Target, a RidA family protein from an unclassified Streptomyces: MTAEITRINPPRLHATPGYHHITVVEAGRTAHLAGQCPLDPTGKLVGPGDLDAQIDQVAANAATALNAVGAGPEHVVRSLIHVVSDDVAVLGDAWRRLTASVIGPAFTTASTLLGVARLGFPGQLVEVDLTAALPD

Starting antibody Fv, with heavy (HC) and light (LC) chains each numbered sequentially: VH: EVQLVESGGGLVQPGGSLRLSCAASGYTFRLNVVHWVRQAPGKGLEWIGGILPNIGETIFSPKFKGRFTISADTSKNTAYLQMNSLRAEDTAVYYCARPDDYNSFEYWGQGTLVTVSS VL: DIQMTQSPSSLSASVGDRVTITCRASSSDEWFPVHWYQQKPGKAPKLLIYSDSNLQSGVPSRFSGSRSGTDFTLTISSLQPEDFATYYCQQPSSTGNIYTFGQGTKVEIK

The two are predicted to dock like this:
Amino acid sequence: MTAEITRINPPRLHATPGYHHITVVEAGRTAHLAGQCPLDPTGKLVGPGDLDAQIDQVAANAATALNAVGAGPEHVVRSLIHVVSDDVAVLGDAWRRLTASVIGPAFTTASTLLGVARLGFPGQLVEVDLTAALPD
Amino acid sequence: EVQLVESGGGLVQPGGSLRLSCAASGYTFRLNVVHWVRQAPGKGLEWIGGILPNIGETIFSPKFKGRFTISADTSKNTAYLQMNSLRAEDTAVYYCARPDDYNSFEYWGQGTLVTVSS
Amino acid sequence: DIQMTQSPSSLSASVGDRVTITCRASSSDEWFPVHWYQQKPGKAPKLLIYSDSNLQSGVPSRFSGSRSGTDFTLTISSLQPEDFATYYCQQPSSTGNIYTFGQGTKVEIK
Repeated sequence: MTAEITRINPPRLHATPGYHHITVVEAGRTAHLAGQCPLDPTGKLVGPGDLDAQIDQVAANAATALNAVGAGPEHVVRSLIHVVSDDVAVLGDAWRRLTASVIGPAFTTASTLLGVARLGFPGQLVEVDLTAALPD
Repeated sequence: EVQLVESGGGLVQPGGSLRLSCAASGYTFRLNVVHWVRQAPGKGLEWIGGILPNIGETIFSPKFKGRFTISADTSKNTAYLQMNSLRAEDTAVYYCARPDDYNSFEYWGQGTLVTVSS
Repeated sequence: DIQMTQSPSSLSASVGDRVTITCRASSSDEWFPVHWYQQKPGKAPKLLIYSDSNLQSGVPSRFSGSRSGTDFTLTISSLQPEDFATYYCQQPSSTGNIYTFGQGTKVEIK
């Protein structure tokens, strides 16, 4: 059973490239995922210096975390994307790769994309923080 | 299932006015933008504008601002396109459409024909 | 004003041909995905591909979409009789004309 999730783009706000300005969730349980990092199960960084490989690993890790609570990317109601870069073209590439990934549906609701100076693990270039509305 | 049904088209003289209706069902009307799109005979699709029904907030293509207005009645799940000072070039099939979760126009009505002629 | 430039405006093809239709967005809209619609005479447009490359439910696998920079492509790998129609691209825009359609491409029987 799918939780009721409503996506809203008010006409007087700018058009969005996939996400929505507002996501409304009916009452129910929510899962707040920790930021997903490009580490394998042993804690080793995947793809040192390779943003695309790190994005793919983060997407896989996020899918695993969602699965653990019986959710999928379609249940994501809020996302926060951190990319180590001051170059908007790099941010755009990351956005496009995430929206095309196994968790692509996660980026149709409320979303924030940031360029940041650094993330917590050595060599880490990307982190994705998700909130999901759980199915009953 | 989501359904959109336009009505109110017909023959009107230049300079006249006409109000089109878009009756919606199968979804939460008040929280989903309804768009109007027209197509002149043999021509392409042309976006007119849209409305968020619960607050009445509208946006228009710059071409249509001033002559056309959009409104909604949430008690009837109906959006309206009011067209004033009609010209022959406003002859077209008028559609209402609703975006899906990916901002694509998945849902369209069947269209209603407006003919502006003496 | 952001405009989608769609090409060609028309083409003639035979059943079984590979057909390619292109839309170009301005560089300011390179973030935004493109949607593709099919329209047959007397009918409302039908969503065919959403977000560049995803097939809408019920759309045959001979249809595909792709992008390269600001160029977006619709491909029909082996044209069928039911595919003779007009095709439109659409891109939401960050400026005031937010649901602009391409001019359309009419695919006709050769």

Nothing here was measured: all structures and effects on binding come from a structure prediction model.

## Mutant 1

What happens when the starting design takes HC D101N, HC N103Q and LC P92I?

Predicted affinity rises, and this becomes the current lead. In CDR-H3, HC N101 gives up a salt bridge to target R7 but still packs against it. The longer HC Q103 trades hydrogen bonds with target N9 and H20 for bonds to T16 and the Y19 backbone, so extra reach into this loop may help. LC 92 only grazes target A15, before and after.

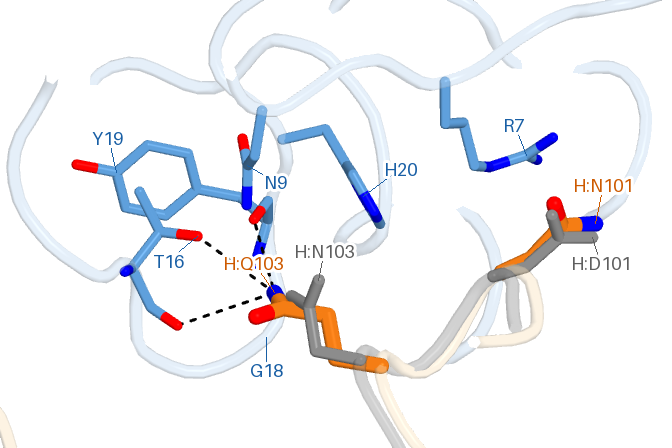
HC N103Q and D101N near target R7, N9, T16, Y19 and H20, with old side chains gray, new ones orange and target residues blue. Only one of the repeated predictions is pictured each time, with dashes for its possible hydrogen bonds; the text counts only contacts that most of the models share.

## Mutant 2

How does the current lead respond to HC L31G, LC W31V and LC I92V?

Predicted affinity falls sharply, and the model cannot place the antibody reliably. HC L31 covered target T6 and I8, while LC W31, in CDR-L1, lay against target P17, L113 and the helix bearing V88, L91 and G92. Shrinking both probably removes too much nonpolar contact.

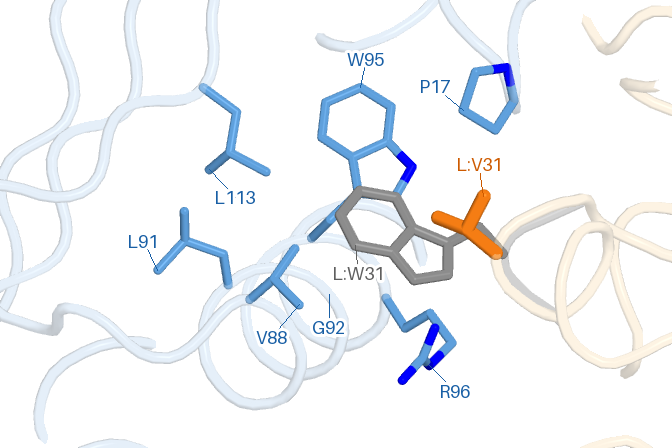
LC W31V beside target P17, V88, L91, G92 and L113.

## Mutant 3

What follows from HC L31N, V33Y and L52M, in CDR-H1 and CDR-H2?

They raise predicted affinity and carry forward in a new lead. HC N31 hydrogen-bonds to target T6, where leucine only packed. HC Y33 leaves target P11 to pack on I8 and bond to the N9 backbone, while HC M52 shifts from target I8, P10 and P11 to T6. The added bonds along this strand may outweigh a lost salt bridge between HC E57 and target R12.

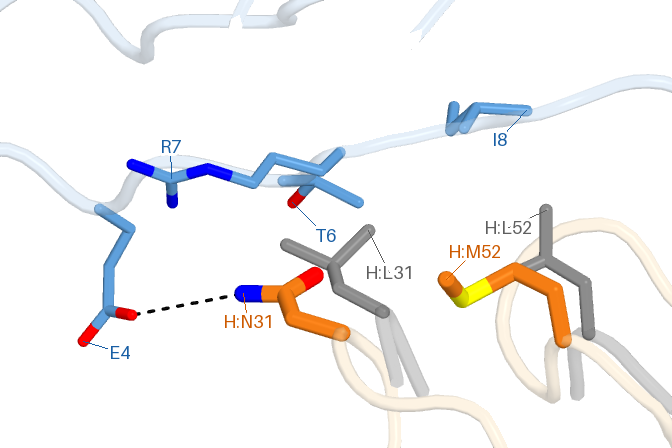
HC L52M and L31N near target E4, T6, R7 and I8, with the old binder laid onto the new pose.

## Mutant 4

Where does the combination of HC I59F, HC N101E and LC W31T lead?

Predicted affinity falls. HC E101 loses the hydrogen bond to target R7 and, despite its charge, forms no salt bridge. LC T31 merely brushes target P17 and R96, apparently too small to cover tryptophan's patch. HC F59 packs against target P11 as isoleucine did.

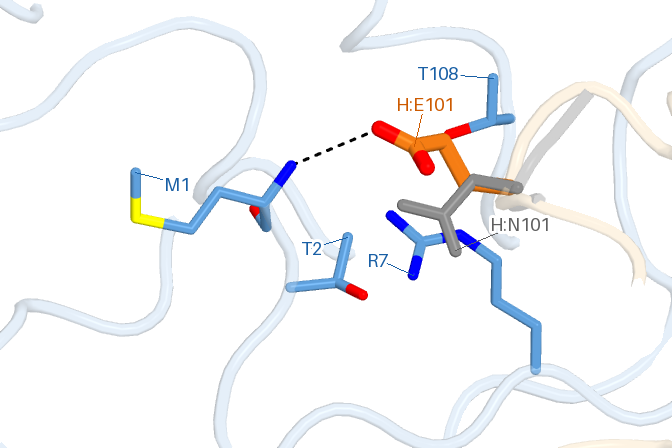
HC N101E with target R7 and T108.

## Mutant 5

What if HC N31L and HC Y33V are paired with LC F32G?

There is a large fall in predicted affinity, with no dependable pose. The HC reversions remove the groups that bonded to target T6 and N9, and glycine removes the LC ring that lay along target A15, T16 and P17. Earlier designs docked with HC L31 and V33, which casts suspicion on the glycine without isolating it.

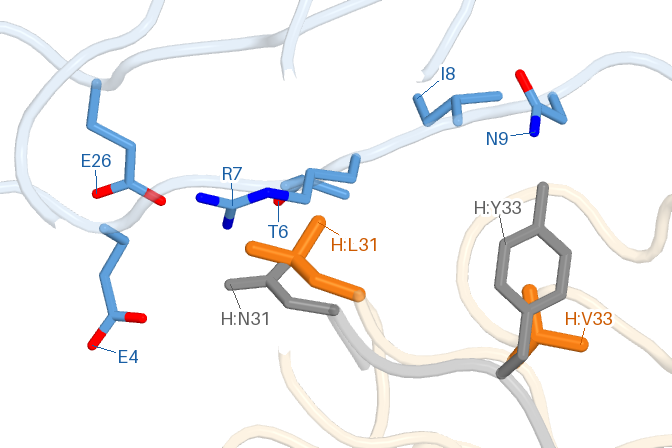
HC N31L and Y33V near target T6, I8 and N9, with the mutant laid onto the earlier design's pose.

## Mutant 6

How do HC N101T, LC W31Q and LC S94A play out?

The mutant falls below the current lead in predicted affinity. LC Q31 hydrogen-bonds to target R96 but abandons P17, G92, W95 and L113, probably a poor exchange for broad nonpolar packing. HC T101 still packs against target R7 without bonding to it, and LC 94 remains peripheral.

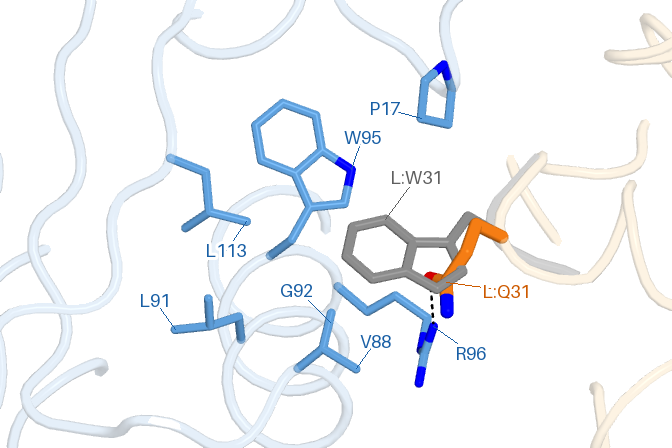
LC W31Q beside target P17, G92, W95, R96 and L113.

## Mutant 7

What is the effect of LC F32Y, P33K and N97G?

Predicted affinity falls a long way. LC Y32 keeps phenylalanine's packing and adds a bond to the target A15 backbone, so the other mutations are likelier causes. LC K33 loses proline's contact with target P17. In CDR-L3, LC G97 loses asparagine's hydrogen bonds to the backbone of target L13 and A15.

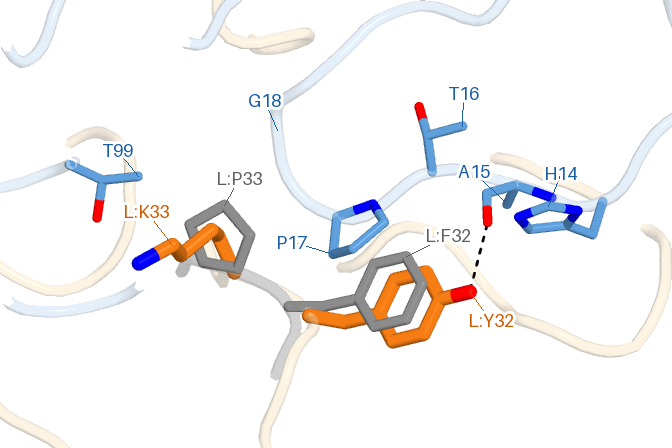
LC F32Y and P33K near target A15, T16, P17 and T99.

## Mutant 8

What comes of LC F32M with LC Y99W?

A rise in predicted affinity makes this the current lead. LC M32, flexible and nonpolar, packs along target A15, T16 and P17 just as phenylalanine did. Neither residue at LC 99 makes lasting contact with the target. The contacts leave this gain unexplained.

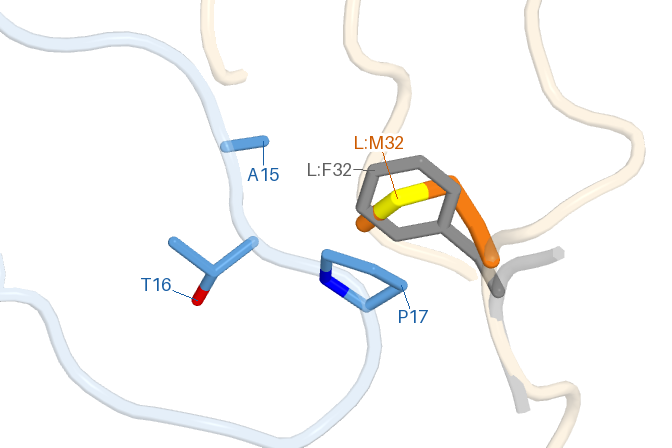
LC F32M against target A15, T16 and P17.

## Mutant 9

How does the design fare with HC Y102W, LC I92F and LC S93M?

Its predicted affinity falls. HC W102 keeps tyrosine's contact with target T108 and spreads onto T99, G104 and P105. LC F92 still packs against target A15, which LC 93 still only skims. These contacts do not explain the loss, but they show that touching more of the target is no guarantee of improvement.

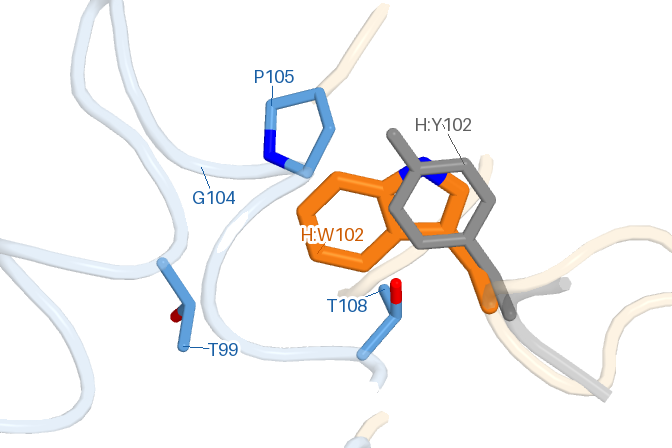
HC Y102W with target T99, G104, P105 and T108.

## Mutant 10

What do HC T28I, Y33L and Y102T do together?

They lower predicted affinity. HC L33 has no hydroxyl to bond with the target N9 backbone, and it loses I8 too. HC T102 scarcely reaches target T108, and HC N31 loses its bonds to target E4 and T6. New packing between HC I28 and target E4 seems too little to compensate.

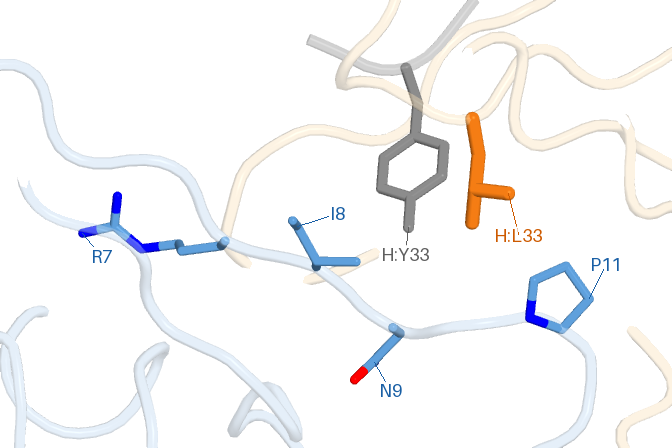
HC Y33L near target I8, N9 and P11.

## Mutant 11

Which way does predicted affinity move with HC Y33M, HC Q103K and LC S93P?

It falls. HC K103 swaps a bond to target N9 for bonds to T16 and the Y19 backbone, so it remains well engaged, while LC 93 stays marginal. The likelier cost is HC M33, which keeps none of tyrosine's hold on target I8 and N9. HC N101 also loses its bond to target R7.

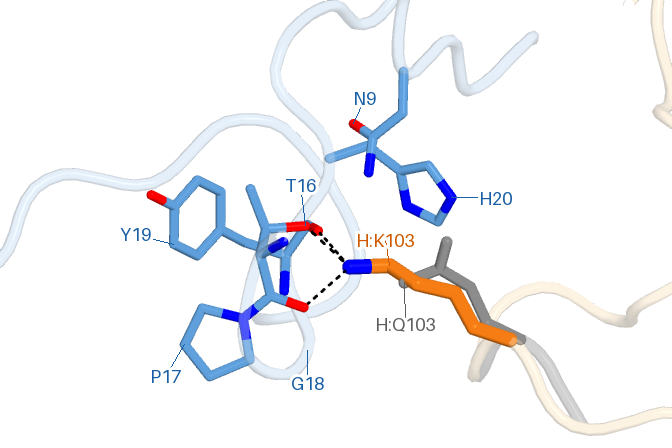
HC Q103K among target N9, T16, Y19 and H20.

## Mutant 12

What results from LC P33R and LC N97A?

Predicted affinity falls steeply, and no convincing complex emerges. LC P33 rested on target P17, and the LC N97 amide bonded to the backbone of target P11 and L13, which alanine's side chain cannot do. As in mutant 7, both positions change together, so their shares of the loss are unknown.

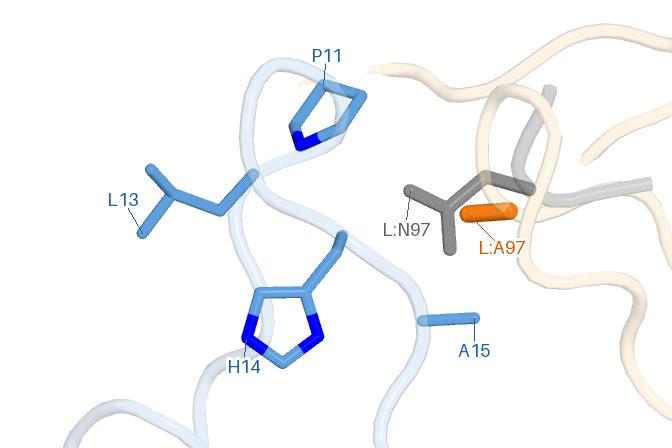
LC N97A near target P11, L13 and A15, with the mutant laid onto the earlier design's pose.

## Mutant 13

What happens with HC Y33H and LC M32N?

The result is a large fall in predicted affinity. HC H33 is aromatic but shorter than tyrosine, and it loses both the packing on target I8 and the bond to the N9 backbone. The small, polar LC N32 hardly meets the target A15–P17 stretch that methionine covered. Reach may matter at both sites.

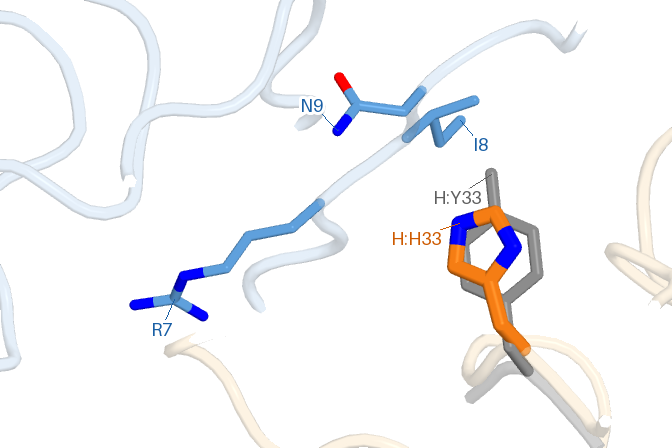
HC Y33H beside target R7, I8 and N9.

## Mutant 14

How do LC I92F and LC N97K affect the current lead?

Predicted affinity falls markedly. LC K97 still bonds to the backbone of target P11 and L13 but no longer packs against A15, which LC F92 continues to touch. HC N31 also loses its bond to target E4. LC I92F accompanied a smaller loss in mutant 9, hinting that lysine's length or charge suits this loop poorly.

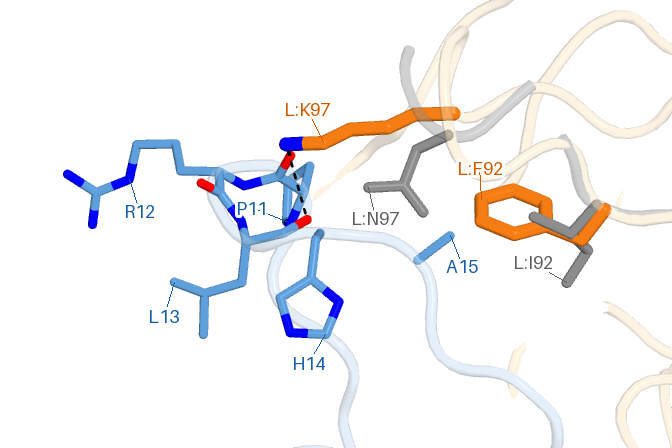
LC N97K and I92F near target P11, L13 and A15.

## Mutant 15

What follows when LC W31H, M32Y and I92F are combined?

Predicted affinity falls far, and the binder's placement becomes uncertain. All three replace residues that packed against the target's A15–P17 loop. Tyrosine at LC 32 and phenylalanine at LC 92 each allowed docking before, so the smaller, more polar histidine is a plausible cause, given tryptophan's further contacts with target G92, W95 and L113.

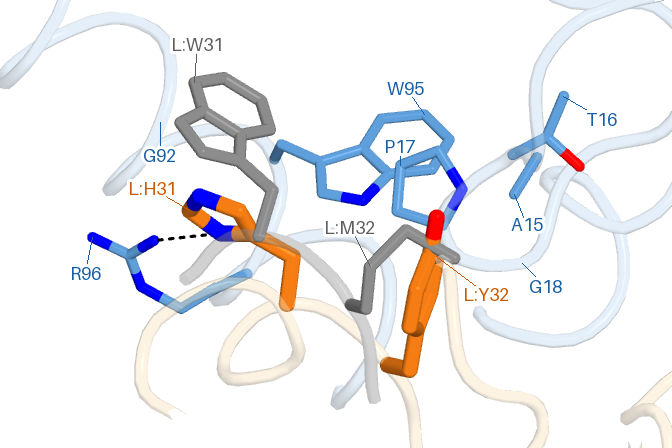
LC W31H and M32Y near target A15, P17, G92 and W95, with the mutant shown in close-up.

## Mutant 16

What is the outcome of HC R30K, T58S and I59V?

Predicted affinity rises, and all three pass into the current lead. HC V59 preserves isoleucine's packing on target P11, HC 58 still only grazes that proline, and HC K30 loses arginine's faint contact with target E26. HC N31 even gives up its bond to target T6, so the contacts offer no clear reason for the gain.

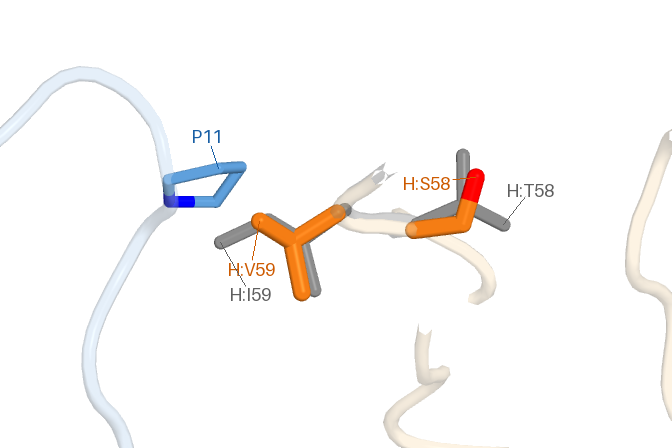
HC I59V and T58S beside target P11.

## Mutant 17

How do HC N31I, HC Y33A and LC W31Y turn out?

They bring a steep fall in predicted affinity. HC I31 packs against target E4 and T6 but loses the bond to E4, and HC A33 no longer reaches target N9. LC Y31 packs only on target R96, leaving tryptophan's whole patch. An aromatic ring alone appears insufficient there.

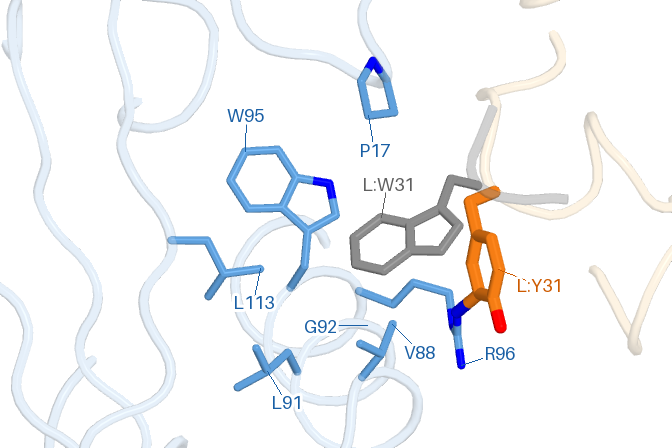
LC W31Y with target P17, V88, L91, G92, W95, R96 and L113.

## What the target favors

Mutant 16 is the best design overall, with predicted affinity far above the start and a moderately confident interface. It carries HC R30K, L31N, V33Y, L52M, T58S, I59V, D101N and N103Q, plus LC F32M, P92I and Y99W.

Its sequence: VH: EVQLVESGGGLVQPGGSLRLSCAASGYTFKNNYVHWVRQAPGKGLEWIGGIMPNIGESVFSPKFKGRFTISADTSKNTAYLQMNSLRAEDTAVYYCARPDNYQSFEYWGQGTLVTVSS VL: DIQMTQSPSSLSASVGDRVTITCRASSSDEWMPVHWYQQKPGKAPKLLIYSDSNLQSGVPSRFSGSRSGTDFTLTISSLQPEDFATYYCQQISSTGNIWTFGQGTKVEIK

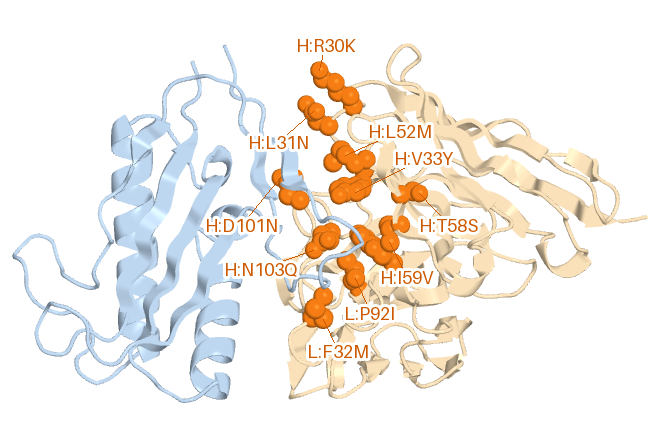
The final complex, with the target pale blue, the binder pale orange and side chains that differ from the start as orange spheres.

Every mutant changed several residues, so preferences at single positions are inferences. On the light chain, the predictions favor tryptophan at LC 31, spanning target P17, L113 and the V88–W95 helix face. They also favor a sizeable nonpolar residue such as methionine at LC 32 along target A15–P17, proline at LC 33 against P17, and asparagine at LC 97 to bond with the target's P11–A15 backbone.

On the heavy chain, they favor tyrosine at HC 33, reaching the target N9 backbone, and neutral hydrogen-bonding amides: HC N31 at target E4 and T6, HC N101 at target R7, and HC Q103 at target N9 and T16. Valine at HC 59 suffices against target P11, and tyrosine suits HC 102 against target T108.

The predictions argue against replacing LC W31, HC Y33 or LC N97, even with aromatic or hydrogen-bonding alternatives. Small residues at LC 32, basic ones at LC 33 and phenylalanine at LC 92 also appear only in mutants with lower predicted affinity.